Engineer: The target is a (deoxy)nucleoside triphosphate pyrophosphohydrolase from Bacillota: MKHLEVSAAILIYKDYLLCTQRGEGKYKYVSFKYEFPGGKIEPGESPKEALRRELFEEMDVDIKTENMQFFYTVNHKYPDFEVTMHSFFCPMKSDAFNLKEHIDYKWVDIDNIDSLDWAPADIPIVRELKKKGLYYSWEL

The starting design is a 64-residue minibinder: SEEEYLRRAEAELRALRDELRARGASRREVARALMRKQFDYIIDGYPDELFPEMKEIILALLRE

Folding the sequences together gives this model.
């Protein structure tokens, strides 16, 4: 079975989280679902380097790797592939962005984050956010 | 200078920690507040290269 390793961004501006909606794709179980933006880690990249590249490519957002803070890793098995997803808190310096692939977005606070129709692999991140809260750090 | 930014940030982070501890905040509540304050510095335009050292300052303040 194919295994993907991905990085995902919990984008934060003034206590609001930016959540993005996938368009129609190959697999119906993720089509039109909300997700934390990001993508595959390529050979030679760290998880944070991959995330910086993907955020710039997908939405014109540049977040330096030193400003990313690890939050939670999900291992999820979809019918057609497995994914290991590393999520990071990513502070945005403004609310400006330009979606290039996603079809919609929502700004939500932590109290309302579970109201969205999340892709299955993203659900454990949402649950852990509700449990731990914004700005939680395993290192502190 | 970067040193002046860090001195000011450390003083502010220390004051926030002390205020929260005086109000009975738990270690985790204090840690989360200091991390939130770090994000405020990012929004306020502090130079990005400061944040690795600022994280070490936060860790040290929490250990005191």
């Amino acid at each position: 079975m194919k295994h993907l390793e991905v990085s995902a961004a919990i984008l934060i501006y003034k206590d609001y989280l930016l959540c993005t909606q996938r368009g129609e794709g190959k697999y119906k179980y993720v089509s039109f679902k909300y997700e934390f933006p990001g993508g595959k880690i390529e050979p030679g990249e760290s998880p944070k380097e991959a995330l910086r590249r993907e955020l710039f490519e997908e939405m014109d957002v540049d977040i330096k790797t030193e400003n990313m803070q690890f939050f939670y890793t999900v291992n999820h098995k979809y019918p057609d592939f497995e994914v290991t997803m590393h999520s990071f808190f990513c502070p945005m310096k403004s609310d400006a962005f330009n979606l290039k692939e996603h079809i919609d977005y929502k700004w939500v606070d932590i109290d309302n984050i579970d109201s969205l129709d999340w892709a299955p692999a993203d659900i454990p991140i949402v649950r852990e956010l509700k449990k731990k809260g914004l700005y939680y750090s395993w290192e502190l | 200078s970067e040193e002046e930014y860090l001195r000011r940030a450390e003083a502010e982070l220390r004051a926030l920690r002390d205020e929260l501890r005086a109000r009975g905040a738990s270690r985790r509540e204090v840690a989360r507040a200091l991390m939130r304050k770090q994000f405020d510095y990012i929004i306020d335009g502090y130079p990005d290269e400061l944040f690795p050292e600022m994280k070490e300052i936060i860790l040290a303040l929490l250990r005191e």

How does it sit?

Analyst: All structures and binding outcomes here are computed predictions, not laboratory measurements. On the binder's second helix, F39 rests against the target's I12, F89, P91 and Y135, while R36 forms a salt bridge with target D15. On the third helix, D48 pairs with target K64 and K93, and K55 with target E139. Binder A31, M35, I58, L59 and L62 gather around target L140.

Engineer: What does E49Y+F51Y do to binding?

Analyst: Decline, by prediction. On the third helix, position 49 only grazes the target either way. Y51 lies against target N67 and P91, but binder F39 loses target F89. The added hydroxyl may disturb that packing, though neither replacement is tested alone.

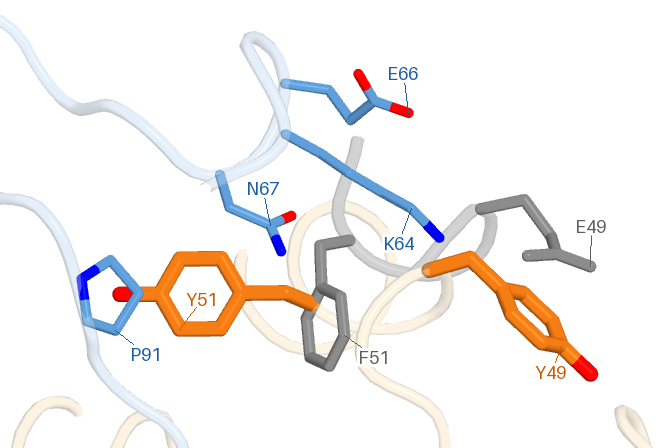
E49Y+F51Y is shown with old side chains in gray, new ones in orange, and target K64, E66, N67 and P91 in blue. These views use one predicted model apiece and draw its polar contacts as dashes; only those that persist from model to model count as bonds in the text.

Engineer: Is it true that L59K leaves binding unaffected?

Analyst: No, predicted binding rises. Lysine keeps this third-helix position against target L140 and adds packing and a salt bridge with target E139. Its hydrocarbon stem and charged tip plausibly suit these neighbors. This design becomes the running best.

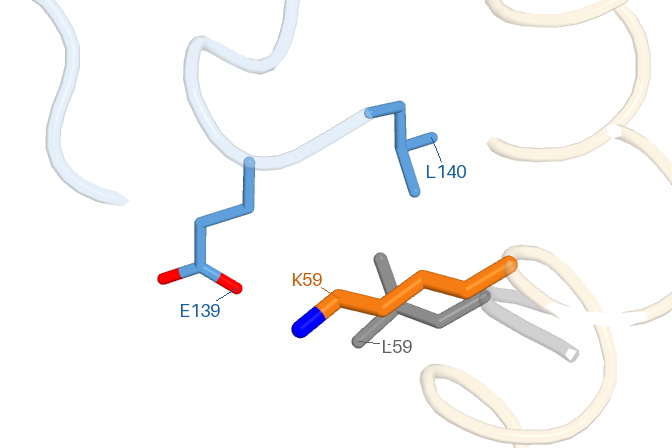
L59K is shown beside target E139 and L140.

Engineer: Suppose R36Q+F39M is introduced. What happens?

Analyst: Binding is expected to weaken sharply, and the binder has no reliable placement. Glutamine lacks the charge that pairs R36 with target D15, and methionine lacks the ring that meets target F89, P91 and Y135. Either loss could matter.

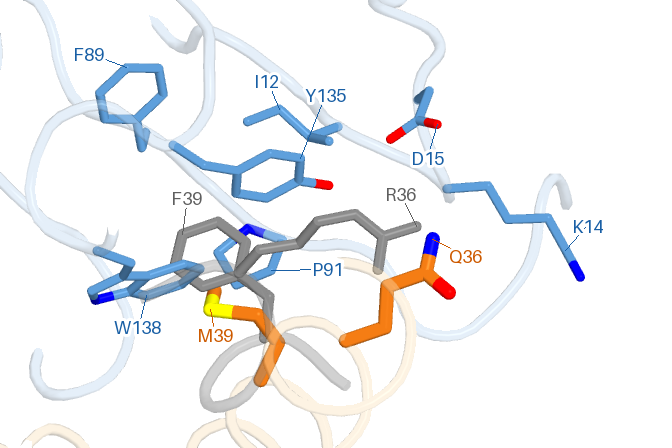
R36Q+F39M is shown with target D15, F89, P91 and Y135.

Engineer: What is the verdict on F39K?

Analyst: Decline, predicted to be steep. No dependable bound arrangement emerges. Lysine brings a charge to the target's nonpolar patch around F89 and P91, where shedding water is probably costly, and gives up the ring's broad contact.

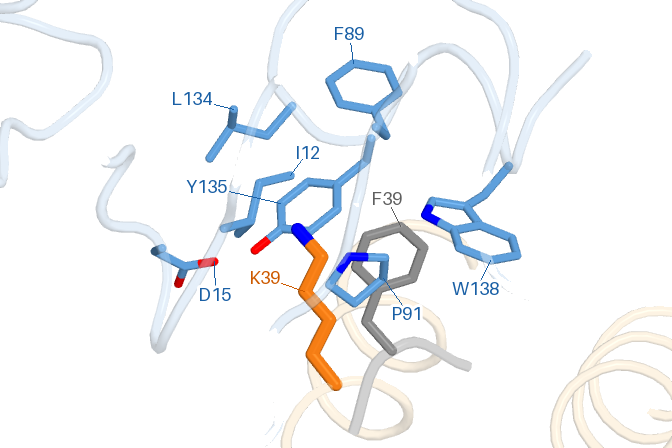
F39K is shown among target I12, F89, P91 and Y135.

Engineer: Would R28E+I42V leave binding as it is?

Analyst: No, modelled binding improves. Both sit on the second helix. In the running best, R28 lies near the similarly charged target K132; glutamate removes that repulsion and just brushes target Y136. The smaller V42 keeps target P91 and K93 but releases N67, which binder F51 now meets, and binder F39 regains target I12. The credit cannot be divided, and both replacements carry forward.

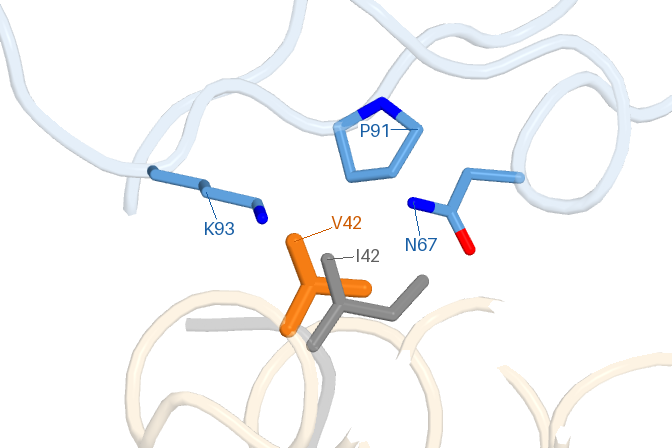
I42V is shown with target N67, P91 and K93.

Engineer: What if R32F+F51P goes in?

Analyst: Predicted binding falls a long way, with no trustworthy pose. Beforehand, R32 lies against target G133 and Y136, and F51 against target N67. Proline may distort the third helix, and a rigid ring may fit poorly where flexible arginine sits.

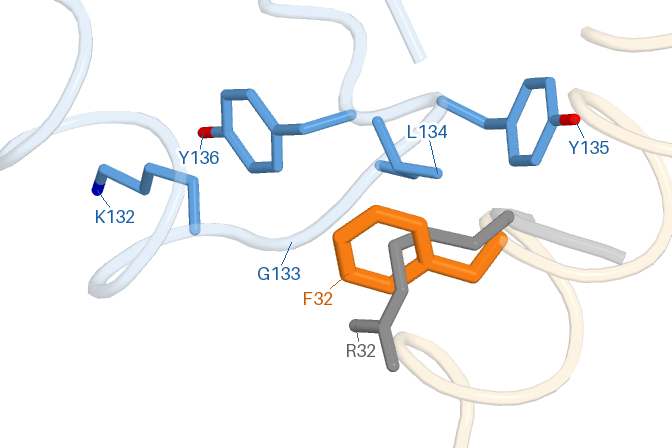
R32F is overlaid on the earlier design's pose, near target K132, G133, Y135 and Y136.

Engineer: Sum up A31L.

Analyst: Decline is the prediction. Leucine reaches from the second helix to target Y136 as well as L140, but binder I58 loses target L140 and binder K59 loses its packing against target E139. The extra bulk seems to crowd the third helix away.

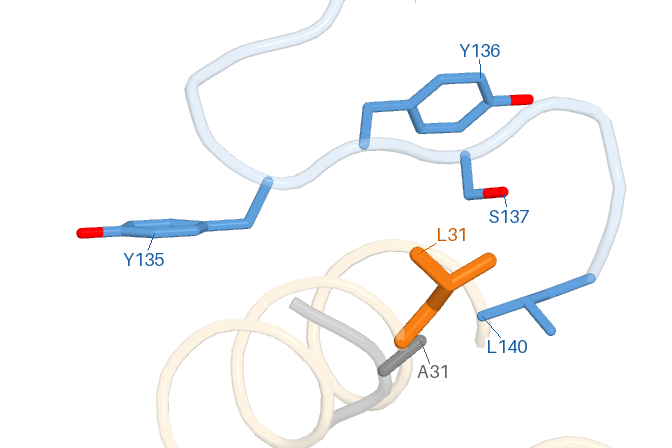
A31L is shown beside target Y135, Y136, S137 and L140.

Engineer: Is binding indifferent to P52F?

Analyst: No, computed binding drops. This third-helix proline rests on target E66, whereas phenylalanine finds no lasting partner. Binder M35 picks up target S137, which apparently does not compensate.

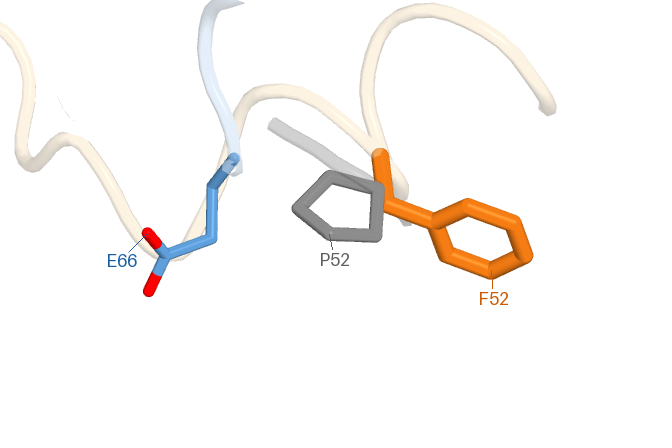
P52F is shown with target E66.

Engineer: Suppose the binder takes A31G+I43A. What follows?

Analyst: Binding is expected to improve. Both second-helix positions shrink: G31 only skims target L140, while A43 keeps target Y13 and adds K14. Binder D48 now lies against target K93 and trades its hydrogen bond to target N67 for a backbone one. Less bulk may let the helix settle closer, even though binder D40 approaches the like-charged target D15. Both replacements join the running best.

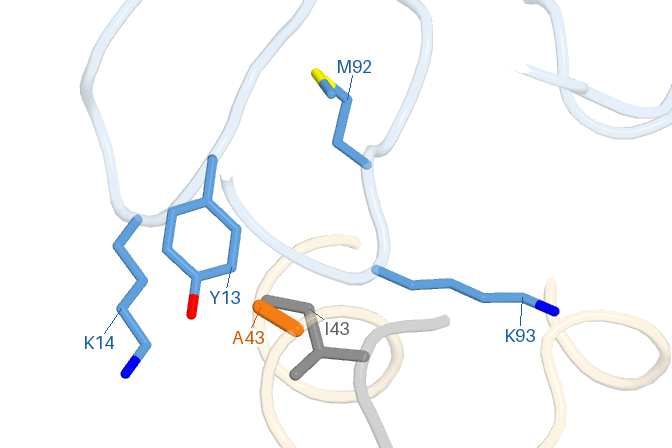
I43A is shown with target Y13, K14, M92 and K93.

Engineer: A verdict on F39V+E49W?

Analyst: Decline, and a large one in the prediction, which yields no credible placement. Valine is probably too short to span target I12, F89, P91 and Y135. Tryptophan also forfeits the salt bridge that E49 now makes with target K64, so the blame may be shared.

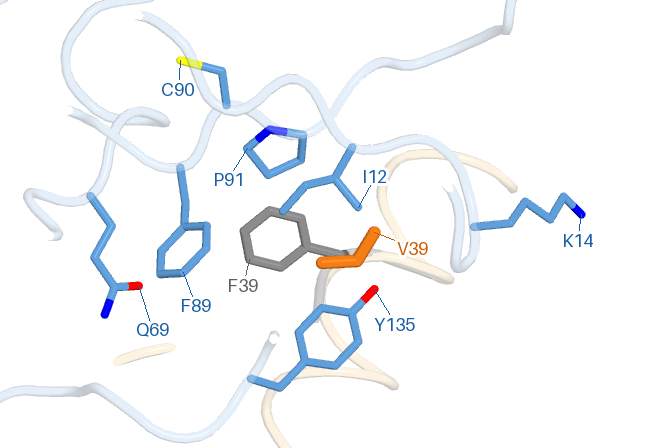
F39V is shown among target I12, F89, P91 and Y135.

Engineer: Does R32K+F39M leave binding unchanged?

Analyst: No, predicted binding drops heavily, and the contacts do little to explain it. K32 retains target Y135 and Y136 and adds a hydrogen bond to the target's K132 backbone, while M39 touches the same residues as F39. A flexible chain may fill that patch less well than a flat ring, but its effect is not isolated.

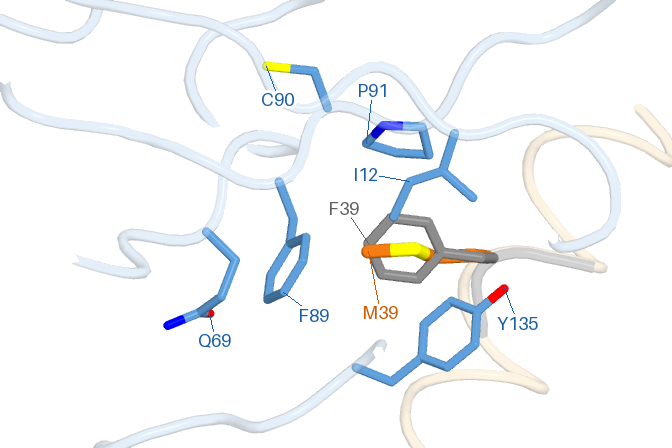
F39M is shown with target I12, F89, P91 and Y135.

Engineer: What would happen with M35R?

Analyst: Little change is expected. Arginine keeps this second-helix position on target L140, reaches target S137 and hydrogen-bonds to the target's Y135 backbone. Binder R32 loses target Y136 and binder K55 loses target Q69, so gains and losses may cancel. M35 stays.

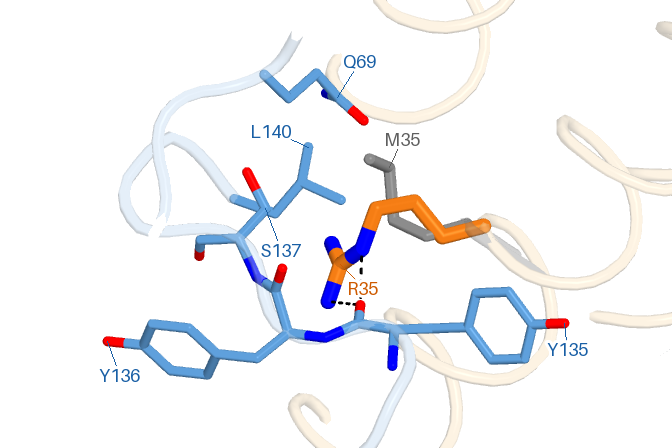
M35R is shown near target Y135, S137 and L140.

Engineer: Give the effect of A43S.

Analyst: None, essentially, by prediction. Serine meets target Y13 and K14 just as alanine does, suggesting room for a hydroxyl but no reward for it. The running best keeps A43.

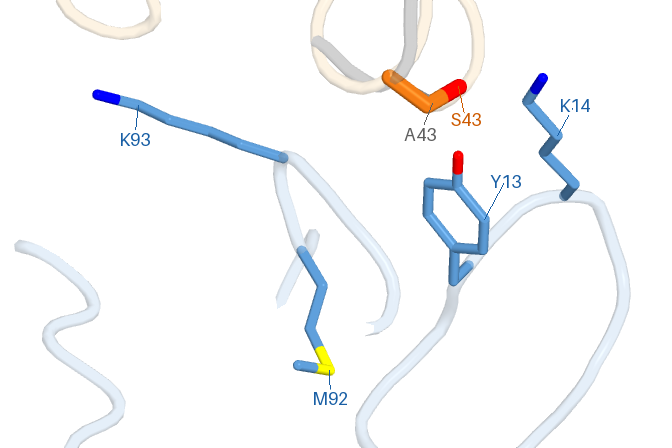
A43S is shown beside target Y13 and K14.

Engineer: Is it true that V42R+I58T makes no difference?

Analyst: No, modelled binding is far weaker, and the pose is uncertain. Arginine puts a long, positive side chain where valine meets target P91 and the positive K93. Threonine offers target L140 less nonpolar surface than isoleucine. Either could be responsible.

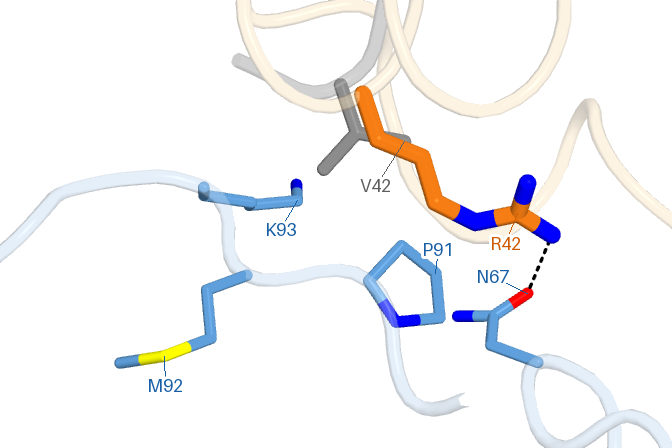
V42R is shown with target N67, P91, M92 and K93.

Engineer: Suppose I58L+R63A is introduced. How does binding respond?

Analyst: It hardly moves in the prediction. On the third helix, position 63 has no stable target contact either way, and L58 only grazes target L140. Binder M35 shifts from target L140 to Y135, and binder F39 and K55 gain contacts with target Q69, perhaps compensating. Neither replacement is kept.

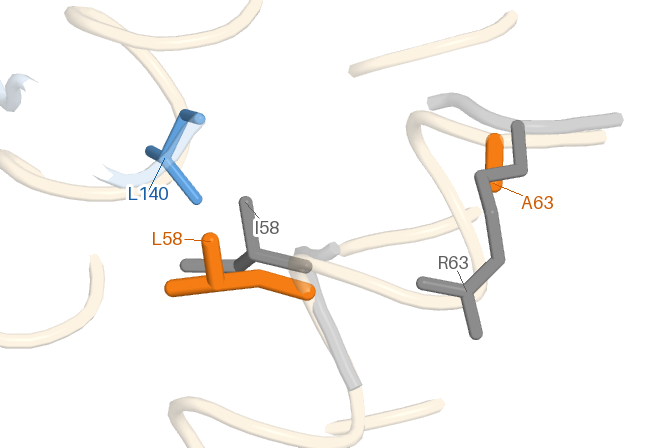
I58L+R63A is shown with target L140.

Engineer: And A43P?

Analyst: Decline, predicted to be severe, with no convincing bound pose. Proline lacks the backbone hydrogen that alanine and serine donate within a helix, so it probably bends the stretch facing target Y13 and K14.

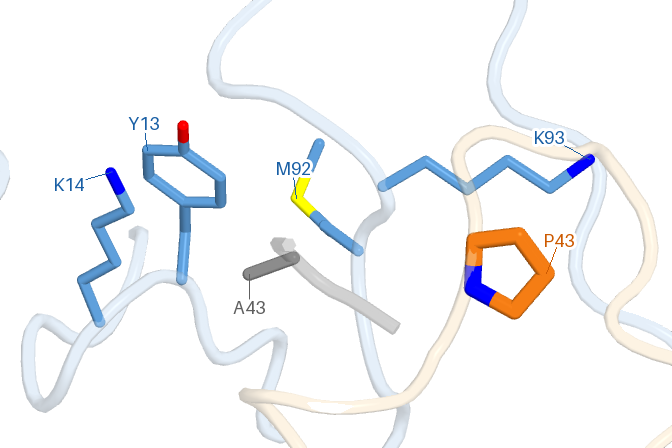
A43P is overlaid on the earlier design's pose, beside target Y13, K14, M92 and K93.

Engineer: Would E28K+K59H leave binding unaffected?

Analyst: Yes, predicted binding is about level. K28 lies on target Y136 and hydrogen-bonds to the target's S137 backbone, while H59 keeps target L140. Unless opposing effects cancel, neither a negative charge at 28 nor lysine at 59 is essential. The running best stands.

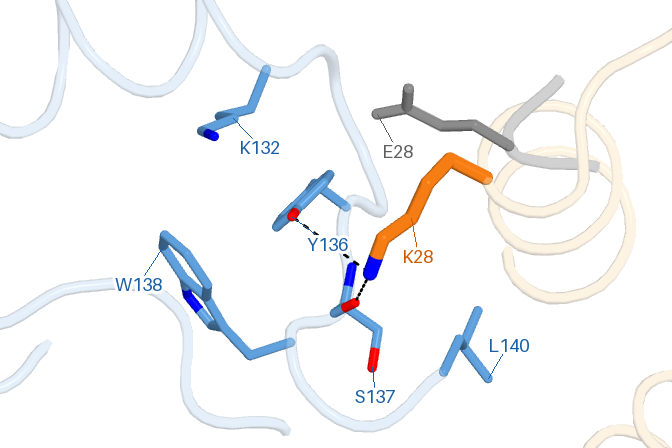
E28K is shown near target K132, Y136 and S137.

Engineer: Which design is best overall?

Analyst: R28E+A31G+I42V+I43A+L59K, which has a confidently modelled interface and is predicted to bind far better than the start: SEEEYLRRAEAELRALRDELRARGASREEVGRALMRKQFDYVADGYPDELFPEMKEIIKALLRE

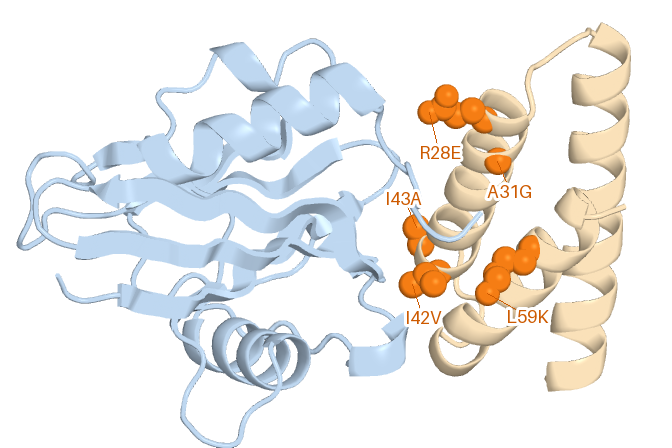
The whole final complex is shown with the target in pale blue, the binder in pale orange, and side chains that differ from the start as orange spheres.

Engineer: What does this target want from a binder?

Analyst: The predictions favor phenylalanine at binder position 39, against target I12, F89, P91 and Y135; every design replacing it fares much worse. Around it they favor complementary charges: binder R36 for target D15, D48 for target K64 and K93, E49 for target K64, and K55 for target E139, though none is tested alone. Binder M35, I58, K59 and L62 supply nonpolar surface for target L140, while F51 and P52 cover the target's E66 and N67.

They also favor compact side chains along the second helix: glycine at 31 and valine at 42, each adopted with another replacement, and alanine or serine at 43. They argue against bulk at 31 or 52, lysine at 39 and proline at 43, and, less certainly, against arginine at 42 and proline at 51.